Researcher: The binder covers a surface of the target, an orphan protein, where hydrophobic side chains from strands, loops and a helix lie among lysines and arginines.

The target sequence is: MSELKSQSITKEMWQQIEKEMSDGWVNIVFAYKGHELTVNRVRVSESKTCLQVYIDGFIKGEWVSFSGDKGFSDKAPAILPDVWGKKTRAKYNRRFKETMTRIWGKRGVKREYPDLDDSLVFHIPNFSKASVLCRQYKKLEGIELVSAHFVKAEGL

The starting design, a 68-residue minibinder with three helices, is: SKLKIAIDLLKEIEEYLKSKKDEGNFFIKPGEIPEPFNFDDYIEYLIQQKFNLKPLKRYVEEEEKKQQ

In silico complex, binder last:
Amino acid sequence: MSELKSQSITKEMWQQIEKEMSDGWVNIVFAYKGHELTVNRVRVSESKTCLQVYIDGFIKGEWVSFSGDKGFSDKAPAILPDVWGKKTRAKYNRRFKETMTRIWGKRGVKREYPDLDDSLVFHIPNFSKASVLCRQYKKLEGIELVSAHFVKAEGL
Amino acid sequence: SKLKIAIDLLKEIEEYLKSKKDEGNFFIKPGEIPEPFNFDDYIEYLIQQKFNLKPLKRYVEEEEKKQQ
Repeated sequence: MSELKSQSITKEMWQQIEKEMSDGWVNIVFAYKGHELTVNRVRVSESKTCLQVYIDGFIKGEWVSFSGDKGFSDKAPAILPDVWGKKTRAKYNRRFKETMTRIWGKRGVKREYPDLDDSLVFHIPNFSKASVLCRQYKKLEGIELVSAHFVKAEGL
Repeated sequence: SKLKIAIDLLKEIEEYLKSKKDEGNFFIKPGEIPEPFNFDDYIEYLIQQKFNLKPLKRYVEEEEKKQQ
């Protein structure tokens, strides 16, 4: 049985965490409800990086899903919506809506697609801003810090 | 024609889906992604595959039957 060493996170520590997450290289680990959350900065395109959150060392593609109104797969860890980024998207993209409206007319399309203007919720492992991630995580009861660079450097 | 407009959209969606490999069957570990992966693009792929493609295909197939 291994022991996870973690500590409560003060307001000053959150400031340091956010500063570290804003750097080009990030490796911060949290403990939350018996899970380890690893945060790295990763490239998502040629010119763009994001913070990415791994749950117990993994991201599985199947975790990203629409499942009723939950916005994540039933196969995903239950904590996923607490620790991943929420995204809202139109169920039908603009091109689809325009095409179907041309086919059915304005009133007809709403009759054929009563859900035409529905949105879907997804959760993805990315946060584009450290401030957004930290604001969300500060609200999590029992979130603790396992490791960060400033803790080692300052003996905190 | 309305059918042609729908066929053109269907071709665009199908071409988009072919250009995006099925990436849902994968594990990602820290430091193991050799190329950039964009989850915003992935949820758009899921939406088009799951909600846009099938209704459009059905409409086209039924309209093509009417023109035989």

Modeller: Every structure and outcome here is computed, and no binding has been measured. Each candidate adds swaps to the incumbent, the best design so far.

Researcher: Take L9M+F26M. The binder's L9, in helix 1, lies against target R95, F96 and T99, while its loop residue F26 shares a backbone hydrogen bond with target G61. What happens?

Modeller: Predicted affinity is about the same, so the starting design stays. M9 keeps the same partners, suggesting that methionine can stand in for leucine there. M26 has no lasting contact, though new ones, such as binder I33 against target I59, may compensate.

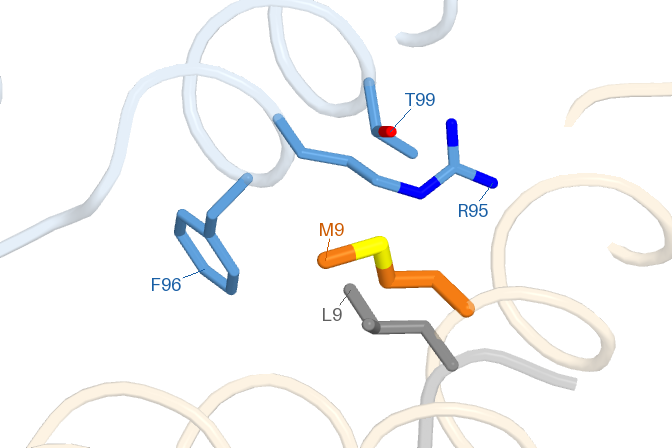
L9M beside target R95, F96 and T99, with the old side chain gray, the new one orange and the target's residues blue. Throughout, dashed lines are the polar contacts of just the one model drawn; the discussion ignores those that don't recur across predictions.

Researcher: What about P36N+Y59F? P36, in a loop, rests on target R43, V44 and S45, and Y59, in helix 3, meets target I103 and W104.

Modeller: This candidate is predicted to bind more tightly and becomes the incumbent. N36 keeps target R43 and S45, and F59 keeps the tyrosine's partners. Dropping the hydroxyl may suit that hydrophobic patch, or removing proline may relax the loop, but the effects cannot be separated.

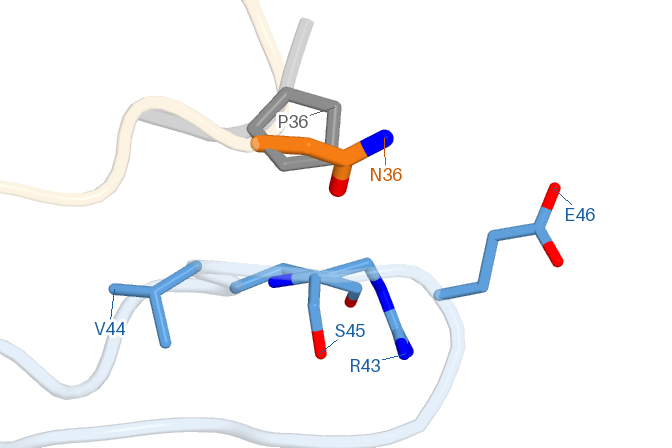
P36N beside target R43, V44, S45 and E46.

Researcher: And L46F+I47Y, in helix 2? L46 only grazes target V64 and F122, while I47 sits against target R89, K91, L120 and F122.

Modeller: Predicted affinity decreases sharply. Both rings reach target F66, and Y47 hydrogen-bonds to the backbone of target A90, but binder I43 loses target K87 and R89. The added bulk may keep the helix from settling onto the strands.

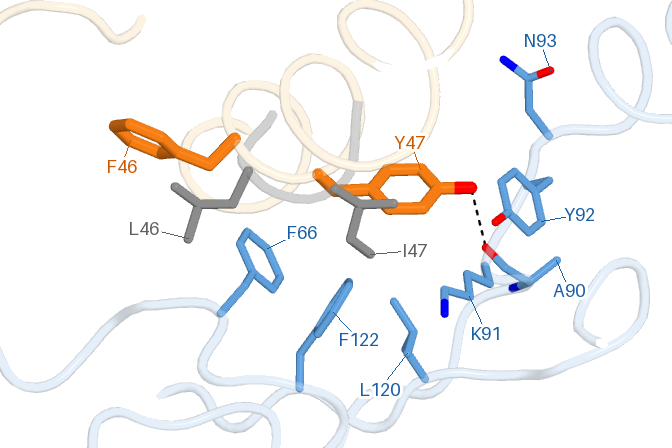
L46F+I47Y among target F66, A90, K91, L120 and F122.

Researcher: How does G24N+I47V+E61K fare? Neither G24, in a binder loop, nor E61, in helix 3, has a regular partner, and I47 touches target R89, K91, L120 and F122.

Modeller: It is a better predicted binder, and all three swaps carry forward. V47 keeps those contacts except target R89, which now forms a salt bridge with binder E44. N24 and K61 stay off the interface. The smaller valine may let helix 2 sit better, though the other swaps could contribute indirectly.

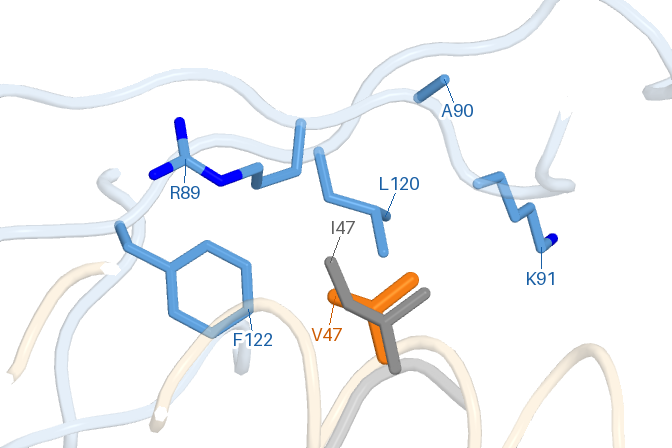
I47V beside target R89, K91, L120 and F122.

Researcher: Consider I33L+F39G+D40N. Loop residue I33 touches target I59. In helix 2, F39 nestles among target I59, V64, I124 and P125, and D40 forms salt bridges with target K87 and R89.

Modeller: That is expected to be a far weaker binder, and it cannot be placed reliably on the target. Losing an aromatic anchor and a negative charge together is a plausible cause, and glycine may also loosen the helix.

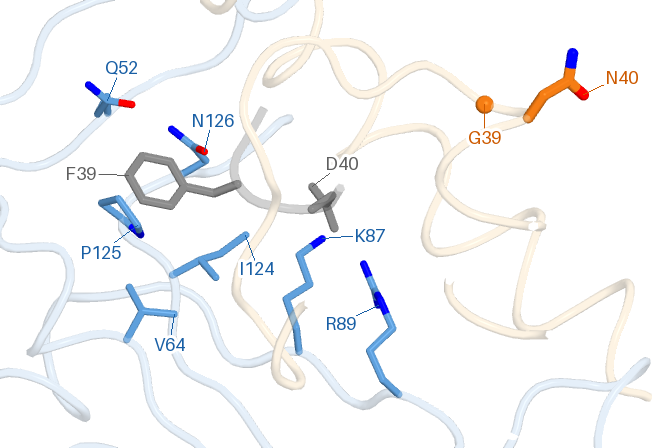
F39G+D40N laid onto the earlier design's pose, near target V64, K87, R89, I124 and P125.

Researcher: What does E12D+N52Y do? E12, in helix 1, pairs with the charge of target R95. Loop residue N52 hydrogen-bonds to the target backbone at K91 and N93 and touches Y92 and F96.

Modeller: Predicted affinity hardly moves, and the incumbent stays. D12 retains the salt bridge, and Y52 keeps the hydrogen bonds while also leaning on target N93. Both swaps seem to preserve the chemistry already in use.

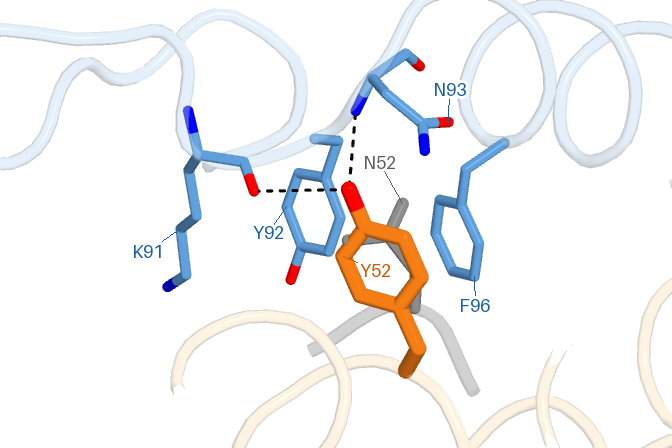
N52Y beside target K91, Y92, N93 and F96.

Researcher: And E12R+F39M? E12 has its salt bridge to target R95, and F39 its seat among target I59, V64, I124 and P125.

Modeller: This one is predicted to bind much more weakly, with no dependable placement from which to read contacts. Arginine would probably repel target R95, and methionine may fill the hydrophobic site less well than a ring. Either could be responsible.

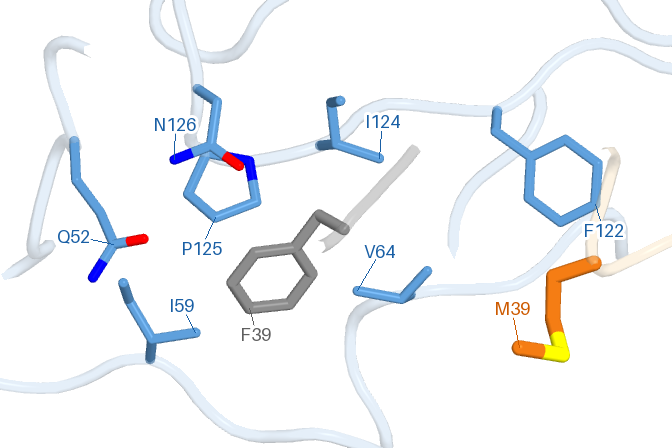
F39M superimposed on the earlier design's pose, near target I59, V64, I124 and P125.

Researcher: How about E12W+Y42F? It replaces the same partner of target R95, along with Y42, which lies on target V64 from helix 2.

Modeller: It is a far poorer predicted binder, and its position on the target is uncertain. Losing the acid opposite target R95 is a reasonable suspect, although removing the tyrosine's hydroxyl cannot be ruled out.

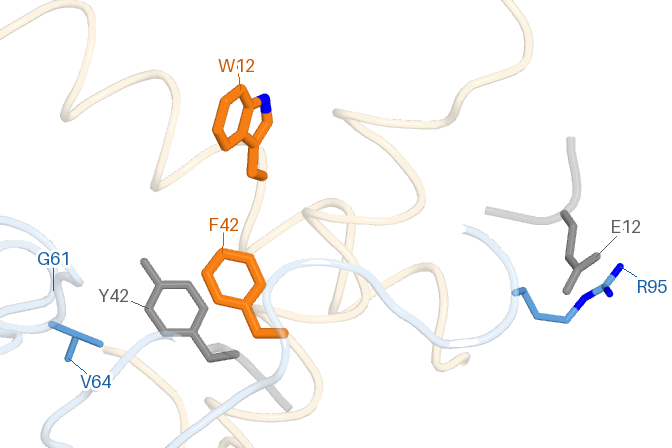
E12W+Y42F laid onto the earlier design's pose, with target G61, V64 and R95.

Researcher: What of K50A alone? K50, at the end of helix 2, leans on target F66.

Modeller: Predicted affinity decreases steeply, and no trustworthy bound arrangement emerges. Lysine has a long hydrocarbon stem that can lie against an aromatic ring, and alanine is probably too short to replace it.

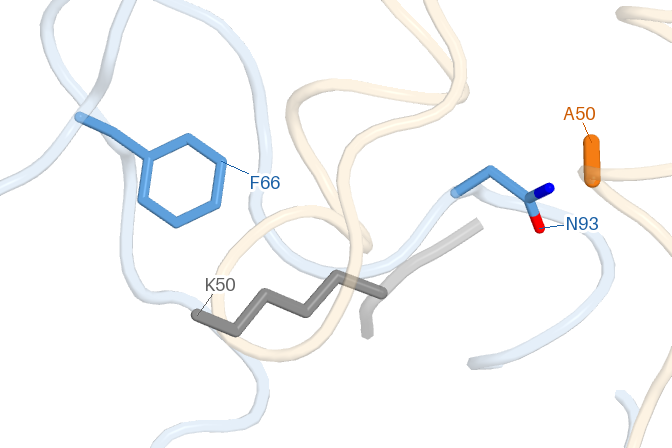
K50A superimposed on the earlier design's pose, near target F66 and N93.

Researcher: N36P+V47I restores two starting residues. N36 currently touches target S45, and V47 touches target K91, L120 and F122. What follows?

Modeller: The candidate is expected to be a weaker binder. P36 regains target R43 and V44. I47 meets target R89 and F122, while binder E44 loses its salt bridge to that arginine. This fits a preference for valine at 47, though the proline may share the blame.

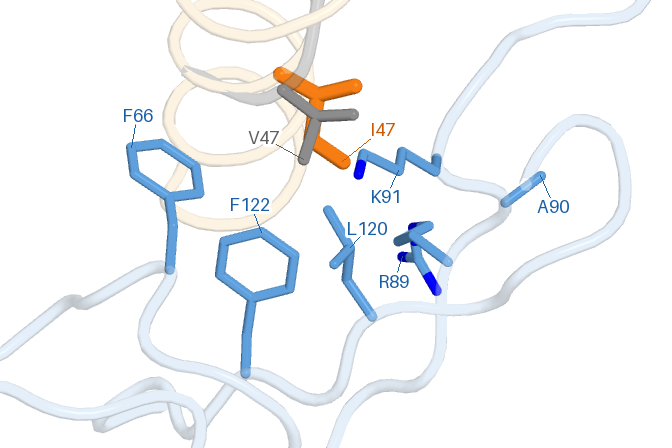
V47I beside target R89, K91, L120 and F122.

Researcher: And G31R+I43M+K50W? Loop residue G31 brushes target I59. I43, in helix 2, sits among target K87, R89, F122 and I124, and K50 rests on target F66.

Modeller: It is predicted to bind more weakly. M43 and W50 keep the same partners and R31 only skims the target, but binder D40 loses its salt bridge to target K87. That loss may matter, though the contacts do not reveal which swap causes it.

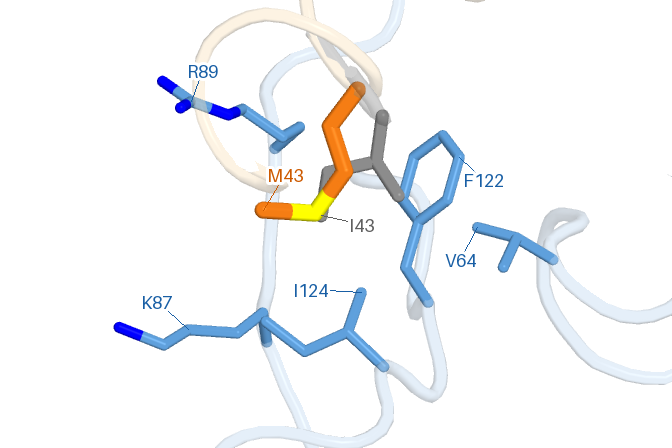
I43M among target V64, K87, R89, F122 and I124.

Researcher: What happens with Y42L, replacing the helix 2 tyrosine that lies on target V64?

Modeller: Predicted affinity increases, making this the incumbent. L42 itself makes only glancing contact with target F66, but binder L46 now settles against that ring, I13 reaches target F96, and I5 trades target I103 for T99. Binder V47 loses target K91 and L120. The benefit seems indirect, with a smaller side chain perhaps letting the helices adjust.

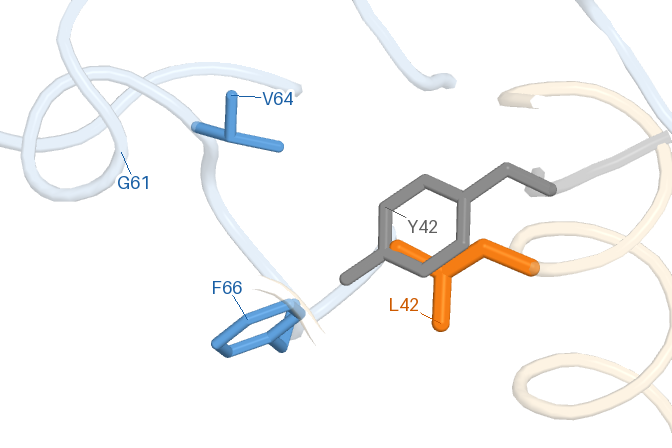
Y42L near target G61, V64 and F66.

Researcher: Take E23L+D40E. Loop residue E23 has no regular contact, while D40 now forms salt bridges with target K48, K87 and R89.

Modeller: The result is a much poorer predicted binder. L23 stays off the target, E40 keeps target K87 and R89 but loses K48, and the binder shifts position. The charge is unchanged, so glutamate's extra length may fit this basic cluster badly, although E23L could contribute too.

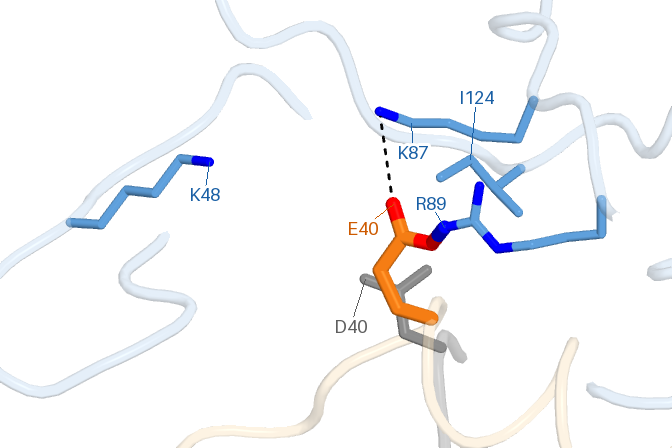
D40E beside target K48, K87, R89 and I124.

Researcher: How does I5Y do? I5, in helix 1, lies against target T99 and R102.

Modeller: Predicted affinity decreases. Y5 hydrogen-bonds to target R102 but gives up T99, and binder I13 comes away from target F96. The new bond apparently does not repay the disturbed packing between helices.

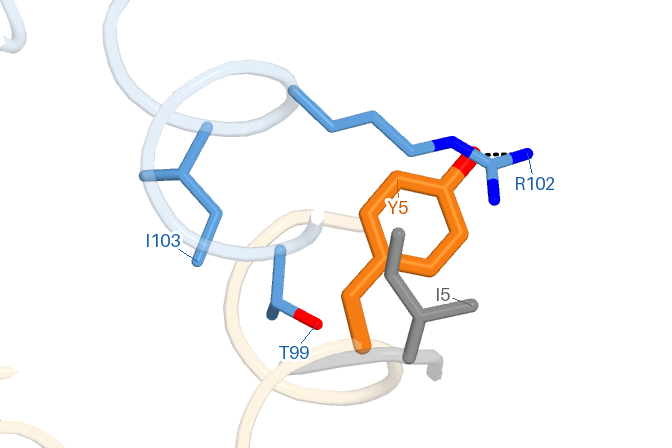
I5Y beside target T99, R102 and I103.

Researcher: And I43V? In the incumbent, I43 touches target K87, R89 and F122.

Modeller: It is expected to be a much weaker binder. Of those partners, V43 holds only F122. Valine is just one carbon smaller, but that carbon probably provides the reach to the hydrocarbon stems of target K87 and R89.

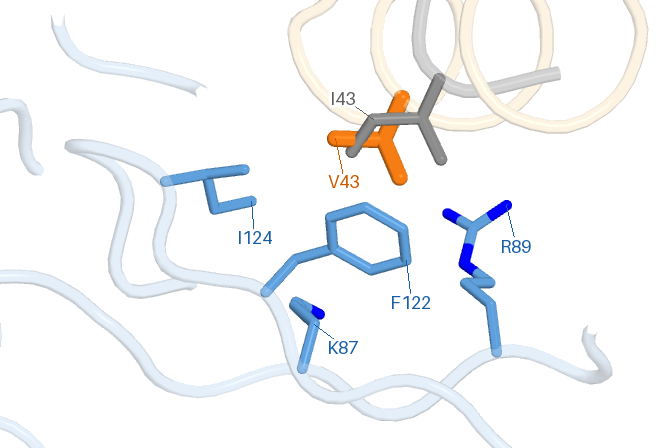
I43V among target K87, R89, F122 and I124.

Researcher: What about F37K+K50Q? Loop residue F37 grazes target V44. K50 now hydrogen-bonds to the backbone of target F66 and touches target S67 and L120.

Modeller: It is predicted to bind about as tightly, so neither swap is kept. K37 has no lasting contact, while Q50 lies against target F66, K91 and L120 and hydrogen-bonds to the K91 backbone. A long polar side chain seems adequate at 50, even without a charge.

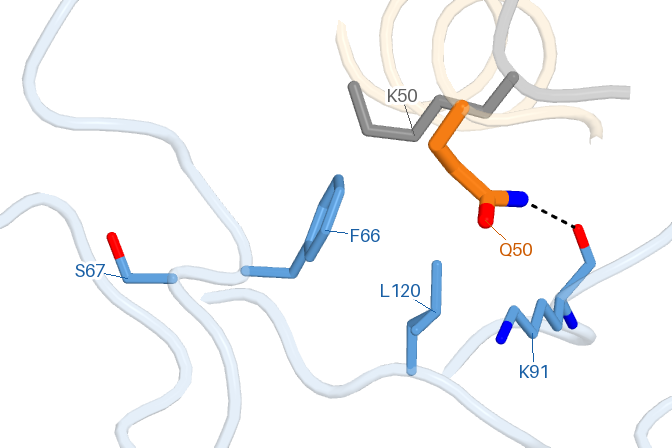
K50Q beside target F66, S67, K91 and L120.

Researcher: And F26L? In the incumbent, this loop phenylalanine has no consistent partner on the target.

Modeller: Predicted affinity is essentially unchanged, and the incumbent stays. L26 also remains off the interface, which probably explains the tolerance, although binder L46 loses touch with target F66.

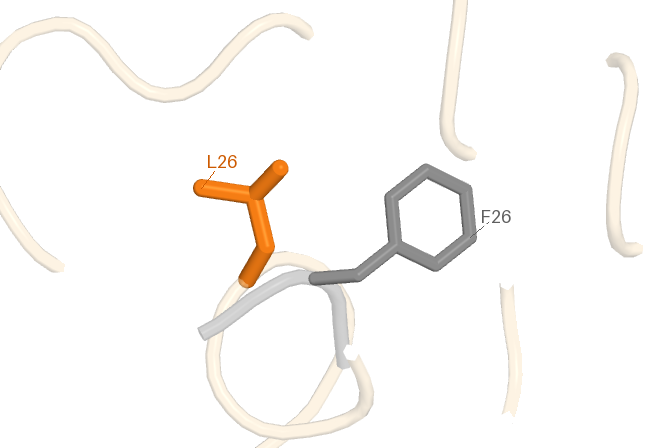
F26L, with no target residue close enough to be drawn.

Researcher: Which design comes out best overall?

Modeller: The one carrying G24N+P36N+Y42L+I47V+Y59F+E61K. It is expected to be a far stronger binder than the starting design, and its interface is modelled with confidence.

Its sequence is: SKLKIAIDLLKEIEEYLKSKKDENNFFIKPGEIPENFNFDDLIEYLVQQKFNLKPLKRFVKEEEKKQQ

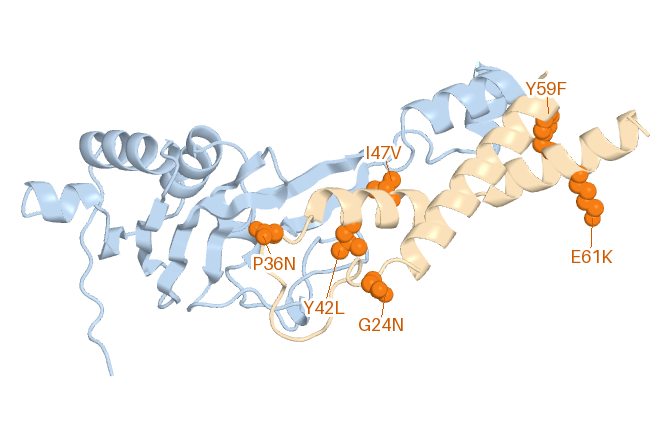
The whole final complex, with the target pale blue, the binder pale orange and the side chains that differ from the start as orange spheres.

Researcher: So what does this target want from a binder?

Modeller: The predictions favor a closely fitted helix 2 across the target's strands. That means an aromatic F39 against target I124 and P125, a short acidic D40 among target K48, K87 and R89, and I43 spanning target K87, R89 and F122. They favor modest aliphatic residues at binder positions 42, 46 and 47, and a long polar one, lysine or glutamine, at 50.

Along the target's helix, they favor hydrophobic binder residues I5, L9, I13 and F59, with an acid at 12 facing target R95. Binder F51 adds an aromatic contact with target Y92 and F96.

The clearest things to avoid, each seen in a lone swap, are valine at 43, alanine at 50 and tyrosine at 5, while leucine is preferred to tyrosine at 42. Combined swaps argue less directly against removing the acid at 12, replacing F39 or D40, and putting rings at both 46 and 47. On this surface, the predictions favor side chains of matching length and charge over bulk that merely adds contacts.